The target was a DUF1033 family protein from the Terrabacteria group.

Target sequence: MWTVTKIRADYEGWWLFSDWPENIVEKYQYQDFDDMFKHYQQLINQCKVQFDNYVTGKYNIYAFYNNCDMNYCEDCEEDLQIFYSFIVLQNNEVYYKLPIID

Starting minibinder sequence: QREAILKIMGQIAQVAIEEGLKDVSPEEFLAFMEENAAYMVRAVRAEAREIGGSSNVDELSPAEQREVYRRAAERGIRLLR

Predicted complex (target, then binder):
């Protein structure tokens, strides 16, 4: 079973802090990889158009953001950028081997 | 406050050195932590909540505090590698 989660957080999705599931705002499930990856690619391509910026990082994960969309971090005493990222799960475990999307 | 941030960073560094930095130089790890201080503090807060039910690491037992810092260090090492 495959799951695509969209998270909204004040960090890029590849950090995968232990409480990252609390930031899930959208969730999609699939039985096989091909159906999951087809929709994942569509979501990524849509976000490339909808957001001001994106960066890619560890595990080929994308993090999308808009200019000035910030959140104050009290522990850090600074404003942090809000990112939208997609985390893929295989059988409820983070899948680290996403192919590169161009 | 900055004092709390520096304490957290020092504890992560101490635990990482004691556990052994595998495949990562101490200089690279310390530079990574300094550049990503906000995220390292967030890692500690997340682990403290999971292990001890409080995002304030100081409210945990000493054994729980060490485990919090160990997990935060491991996450930073994994991302640096």
């Amino acid at each position: 079973m495959w799951t695509v989660t969209k998270i909204r957080a004040d960090y890029e999705g590849w950090w995968l802090f232990s409480d990252w599931p609390e930031n899930i705002v959208e969730k999609y499930q699939y039985q096989d990889f091909d159906d999951m990856f087809k929709h994942y690619q569509q979501l990524i391509n849509q976000c490339k158009v909808q957001f001001d910026n994106y960066v890619t990082g560890k595990y080929n994960i994308y993090a999308f953001y808009n200019n000035c969309d910030m959140n104050y971090c009290e522990d850090c005493e600074e404003d942090l950028q809000i990112f939208y990222s997609f985390i893929v799960l295989q059988n409820n475990e983070v899948y680290y081997k996403l192919p590169i999307i161009d | 406050q900055r004092e709390a941030i520096l304490k957290i960073m020092g504890q992560i560094a101490q635990v990482a050195i004691e556990e052994g930095l595998k495949d990562v130089s101490p200089e690279e790890f310390l530079a990574f932590m300094e550049e990503n201080a906000a995220y390292m503090v967030r890692a500690v807060r997340a682990e403290a909540r999971e292990i001890g039910g409080s995002s304030n690491v100081d409210e945990l037992s000493p054994a729980e505090q060490r485990e919090v810092y160990r997990r935060a260090a491991e996450r930073g090492i994994r991302l640096l590698r």

All structures and binding outcomes here were computed from modelled complexes, and none was measured.

Step 1 made the change F32Y in helix 2 of the binder, and the model indicated impaired binding. The change added a ring hydroxyl, but neither the start nor the variant could be placed reliably on the target, so no contact explained the loss. The start remained the current lead.

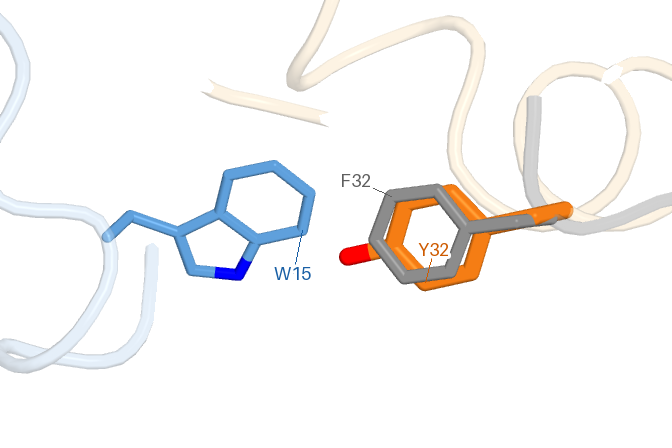
F32Y near target W15, with the old side chain in gray, the new one in orange and the target's residues in blue. Dashes in these pictures mark polar contacts in a single prediction; the text follows the consensus of the predictions, so the two can differ.

Under R42N, in step 2, interaction with the target was predicted to be disfavoured. A long, positive side chain in helix 2 became short and neutral, but the placement stayed uncertain and the cause unknown. The change was dropped.

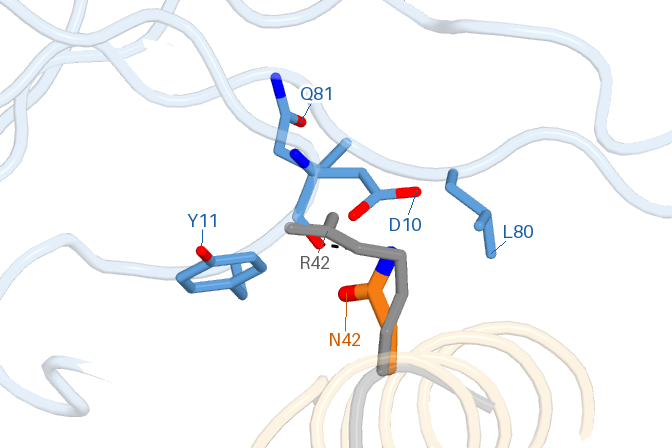
R42N with target D10, Y11, L80 and Q81, the old binder laid onto the new pose.

Introducing R42A and E50M in step 3 lowered predicted binding. Both removed a charge from helix 2. With no dependable complex, the loss could not be assigned to either, and neither was kept.

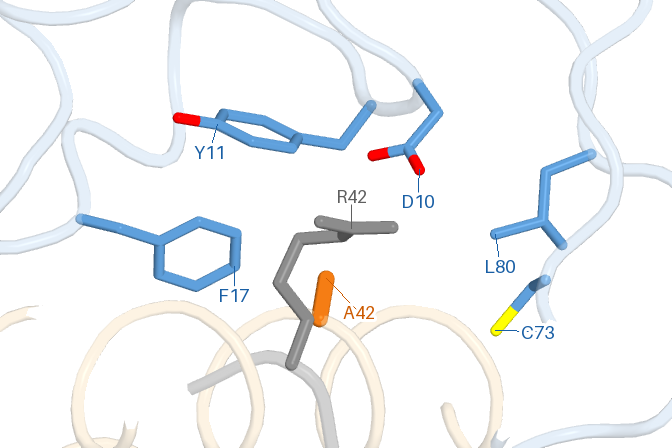
R42A with target D10, Y11, F17, C73 and L80.

Step 4 compared Y39V in helix 2 plus R78V in helix 3 with the current lead, and modelled binding was judged about equivalent. This variant did take a defined position: binder V39 rested against target Y11, W15 and F17, while binder V78 grazed target K58 and Y59. That brought no clear advantage, so the start was retained.

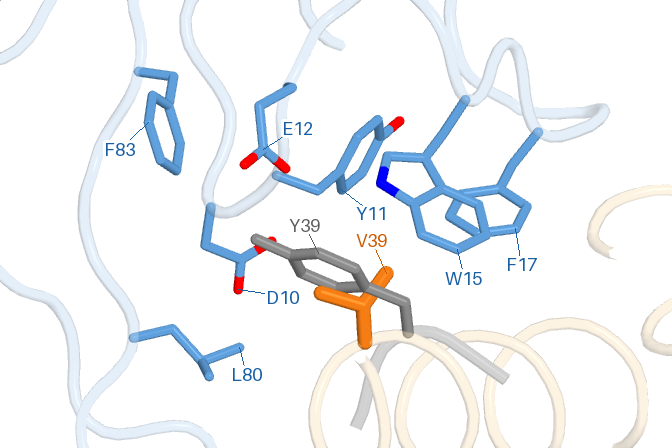
Y39V among target residues including Y11, E12, W15 and F17.

For Y39D, in step 5, the model returned weaker binding. An acid would plausibly suit the aromatic patch seen in step 4 poorly, though there was no trustworthy complex to confirm this. The change was discarded.

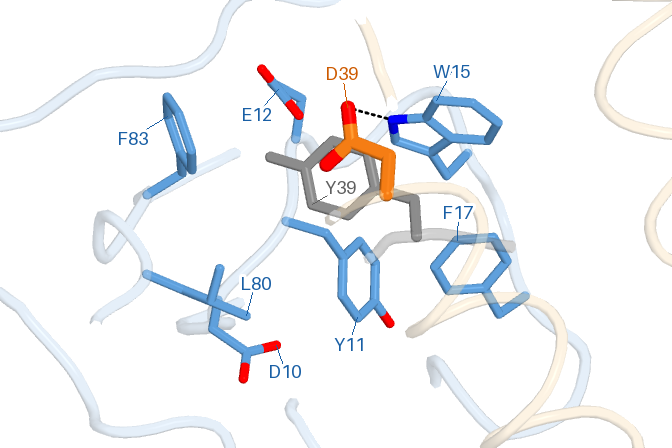
Y39D with target D10, Y11, E12, W15 and F17.

With Y39W, in step 6, the computed interaction was less favourable. A larger aromatic ring was apparently no substitute for tyrosine, but the uncertain placement left the reason open. The current lead stood.

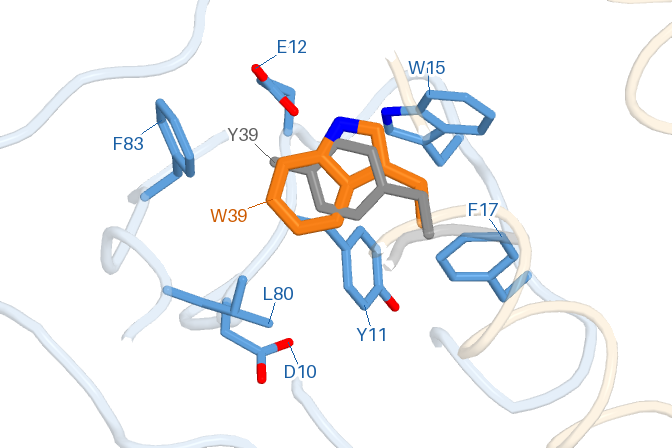
Y39W beside target Y11, W15, F17 and F83.

Introducing R75K in step 7 raised predicted binding greatly. Where the start had no reliable placement, K75 in binder helix 3 lay against target W15 and hydrogen-bonded to the backbone of target W15 and L16. Lysine's compact amine may have fitted those carbonyls better than arginine's broad guanidinium. This variant became the current lead.

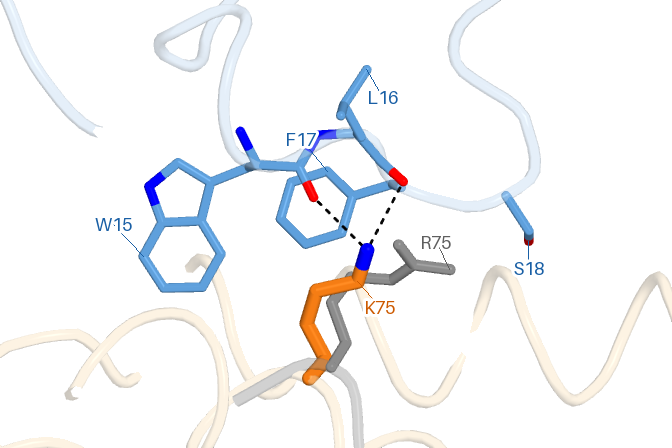
R75K with target W15, L16, F17 and S18.

Step 8 set Q1R against the current lead, and its predicted binding was judged worse. At the binder's N-terminus, Q1 had only brushed target E77, whereas R1 packed against it and formed a salt bridge. The added contact did not explain the loss, and the change was dropped.

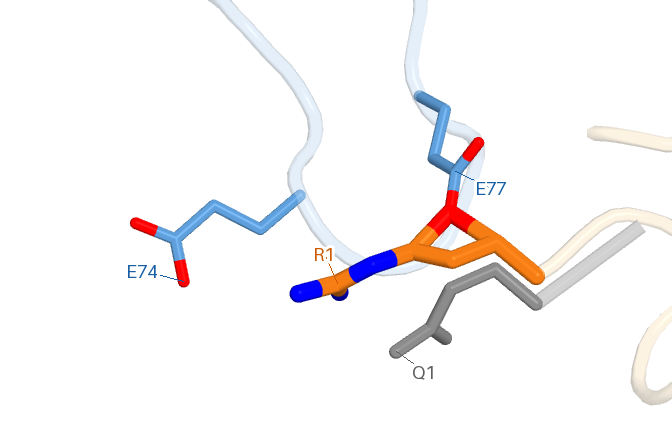
Q1R with target E74 and E77.

The model's result for F32L, in step 9, was severely impaired binding. Binder F32 had rested on target W15, and with leucine the binder no longer had a dependable position. Together with F32Y, this suggested a need for an aromatic ring without a polar tip. F32 stayed.

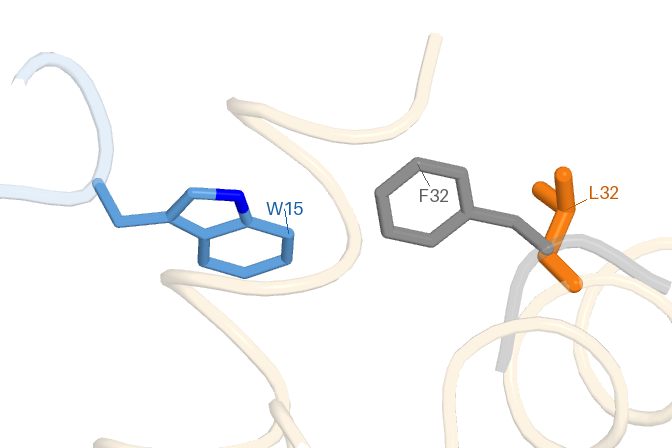
F32L beside target W15.

Under R42Q, in step 10, the interaction was predicted to be essentially unaffected. Binder R42 had formed a salt bridge with target D10 and leaned on target Y11 and F17. Glutamine kept only the F17 contact, while binder A46 gained packing on target D19, perhaps in compensation. The change was not adopted.

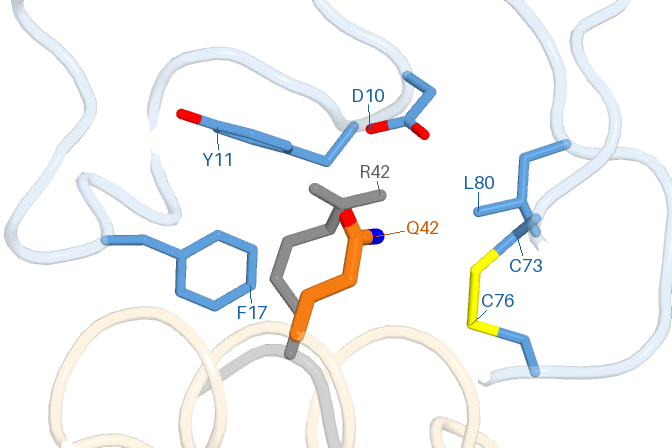
R42Q among target residues including D10, Y11 and F17.

Introducing F32E and E50D in step 11 sharply lowered computed binding. Binder F32 had packed against target W15, and binder E50 had skimmed target S18; the variant could not be placed reliably. Losing the ring was the likelier cause, given F32L, but the changes were not separated. Both were discarded.

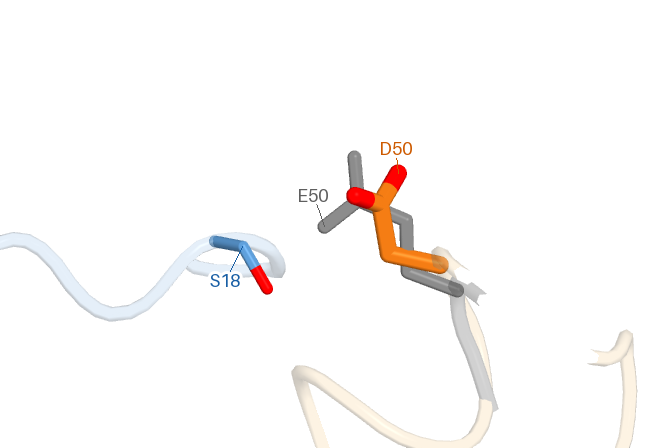
E50D beside target S18.

Step 12 weighed R49K against the current lead, and modelled binding came out about the same. The salt bridge from this helix 2 position moved from target D19 to target E22, suggesting that either positive side chain could serve this acidic patch. R49 was retained.

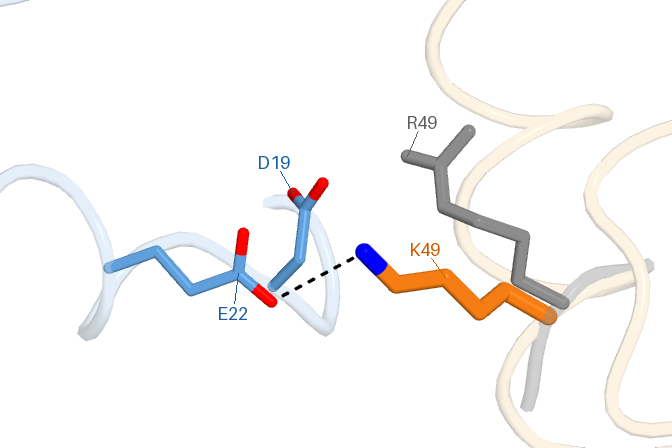
R49K with target D19 and E22.

For L79M, in step 13, the model indicated much improved binding. L79 in binder helix 3 had packed against target W14 and W15; methionine kept both and also reached target K58. Its longer, unbranched chain probably followed this surface more closely. The change joined R75K in the current lead.

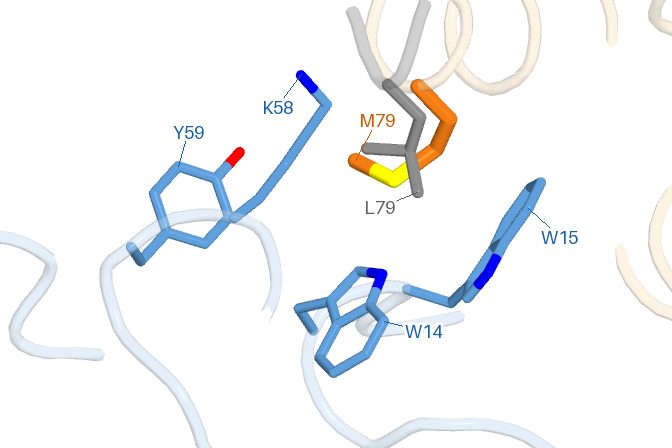
L79M with target W14, W15, K58 and Y59.

Under Q1S and A38P, in step 14, interaction with the target was predicted to be favoured. Binder S1 made a backbone hydrogen bond to target E77, which Q1 had hardly reached. In helix 2, P38 sat on target C76 and L80 as alanine had. The new bond or proline's stiffer backbone could have helped, but neither change was tested alone. Both were carried forward.

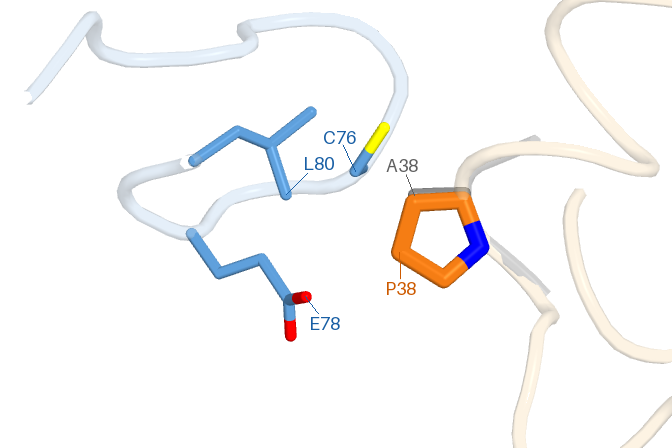
A38P with target C76, E78 and L80.

Introducing Y39I and R49H in step 15 lowered expected binding greatly. Binder I39 still met target Y11, W15 and F17, but lost tyrosine's packing and hydrogen bond with target E12. Shorter and mostly neutral, binder H49 held no lasting contact where arginine had paired with target D19 and E22. Binder A46 also lost its packing on target D19, and binder E47 its hydrogen bond to target S18. The thinner polar network probably mattered, though neither change could be blamed alone. Both were rejected.

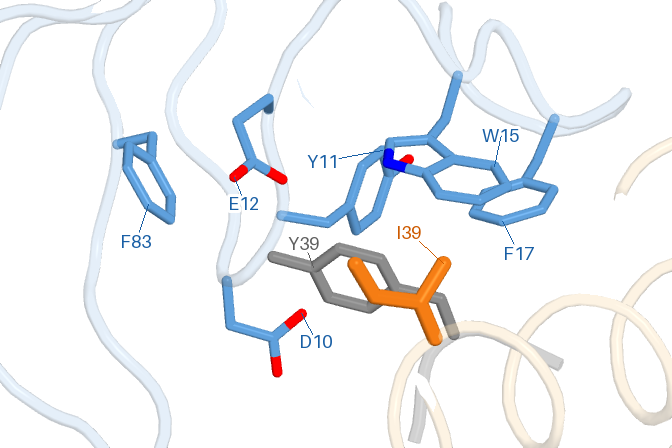
Y39I among target residues including Y11, E12, W15 and F17.

Step 16 compared S1Q plus R42P with the current lead, and predicted binding was judged far worse. Binder S1 had bonded to target E77, and binder R42 had engaged target D10, Y11 and F17; the variant had no credible placement. Proline, lacking a backbone amide hydrogen, may have disrupted helix 2 here, but its effect was not isolated. Neither change was kept.

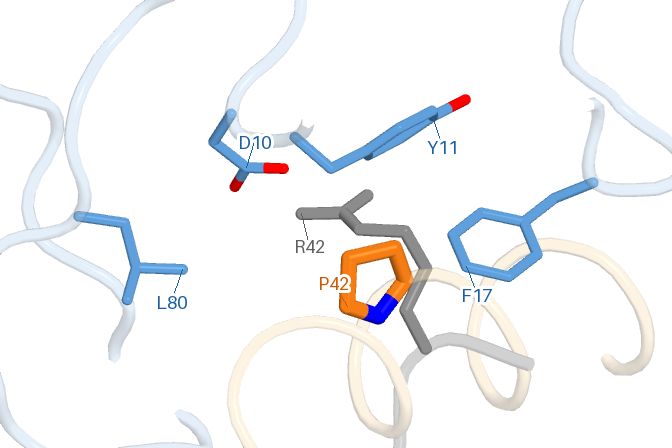
R42P with target D10, Y11, F17 and L80.

For A46G, in step 17, the model gave impaired binding. Binder A46 had rested on target D19, whereas glycine only grazed target S18, and binder R49 lost its salt bridge with target E22. Removing the methyl group probably cost packing and loosened helix 2. A46 stayed.

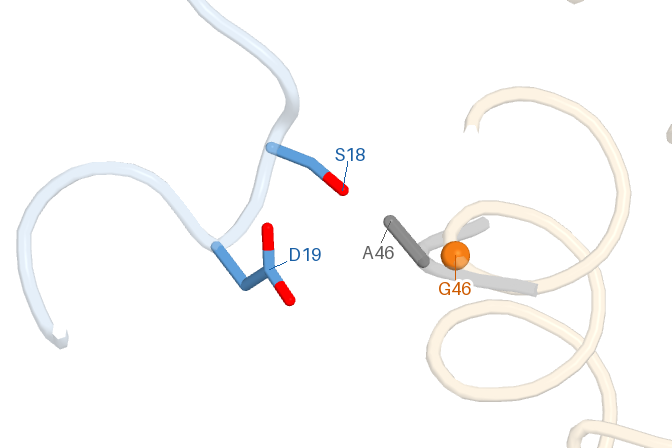
A46G with target S18 and D19.

The best design overall was that of step 14, carrying Q1S, A38P, R75K and L79M. Its predicted binding was far better than the start's, and its interface was modelled with confidence.

Final sequence: SREAILKIMGQIAQVAIEEGLKDVSPEEFLAFMEENAPYMVRAVRAEAREIGGSSNVDELSPAEQREVYRRAAEKGIRMLR

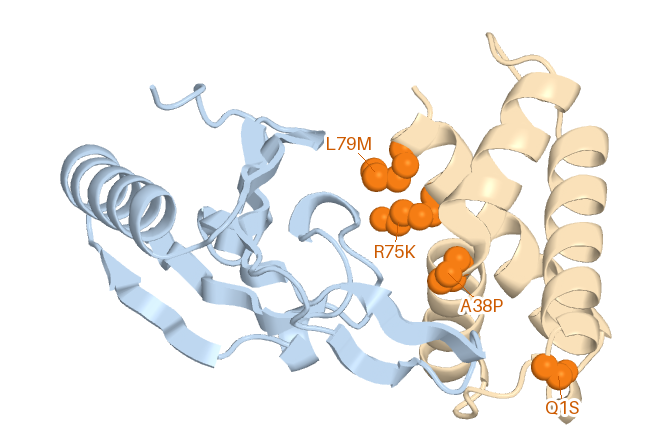
The final complex, with the target in pale blue, the binder in pale orange and the side chains that differ from the start as orange spheres.

The predictions favoured a binder that covered the target's aromatic patch of Y11, W14, W15 and F17 with helices 2 and 3. The clearest preferences were lysine at binder position 75, bonding to the backbone of target W15 and L16, methionine at 79 across the tryptophans, and phenylalanine at 32 against target W15. Tyrosine at binder position 39 combined packing with a hydrogen bond to target E12, although valine was tolerated alongside R78V in the starting design.

Around that core, they favoured arginine or lysine at binder position 49, facing target D19 and E22, alanine at 46, and serine at 1 together with proline at 38. Binder position 42 accepted arginine or glutamine. Among single changes, the predictions argued against tyrosine or leucine at 32, aspartate or tryptophan at 39, asparagine at 42, glycine at 46 and arginine at 1, despite its salt bridge. They also disfavoured, as pairs, R42A with E50M, F32E with E50D, Y39I with R49H, and S1Q with R42P.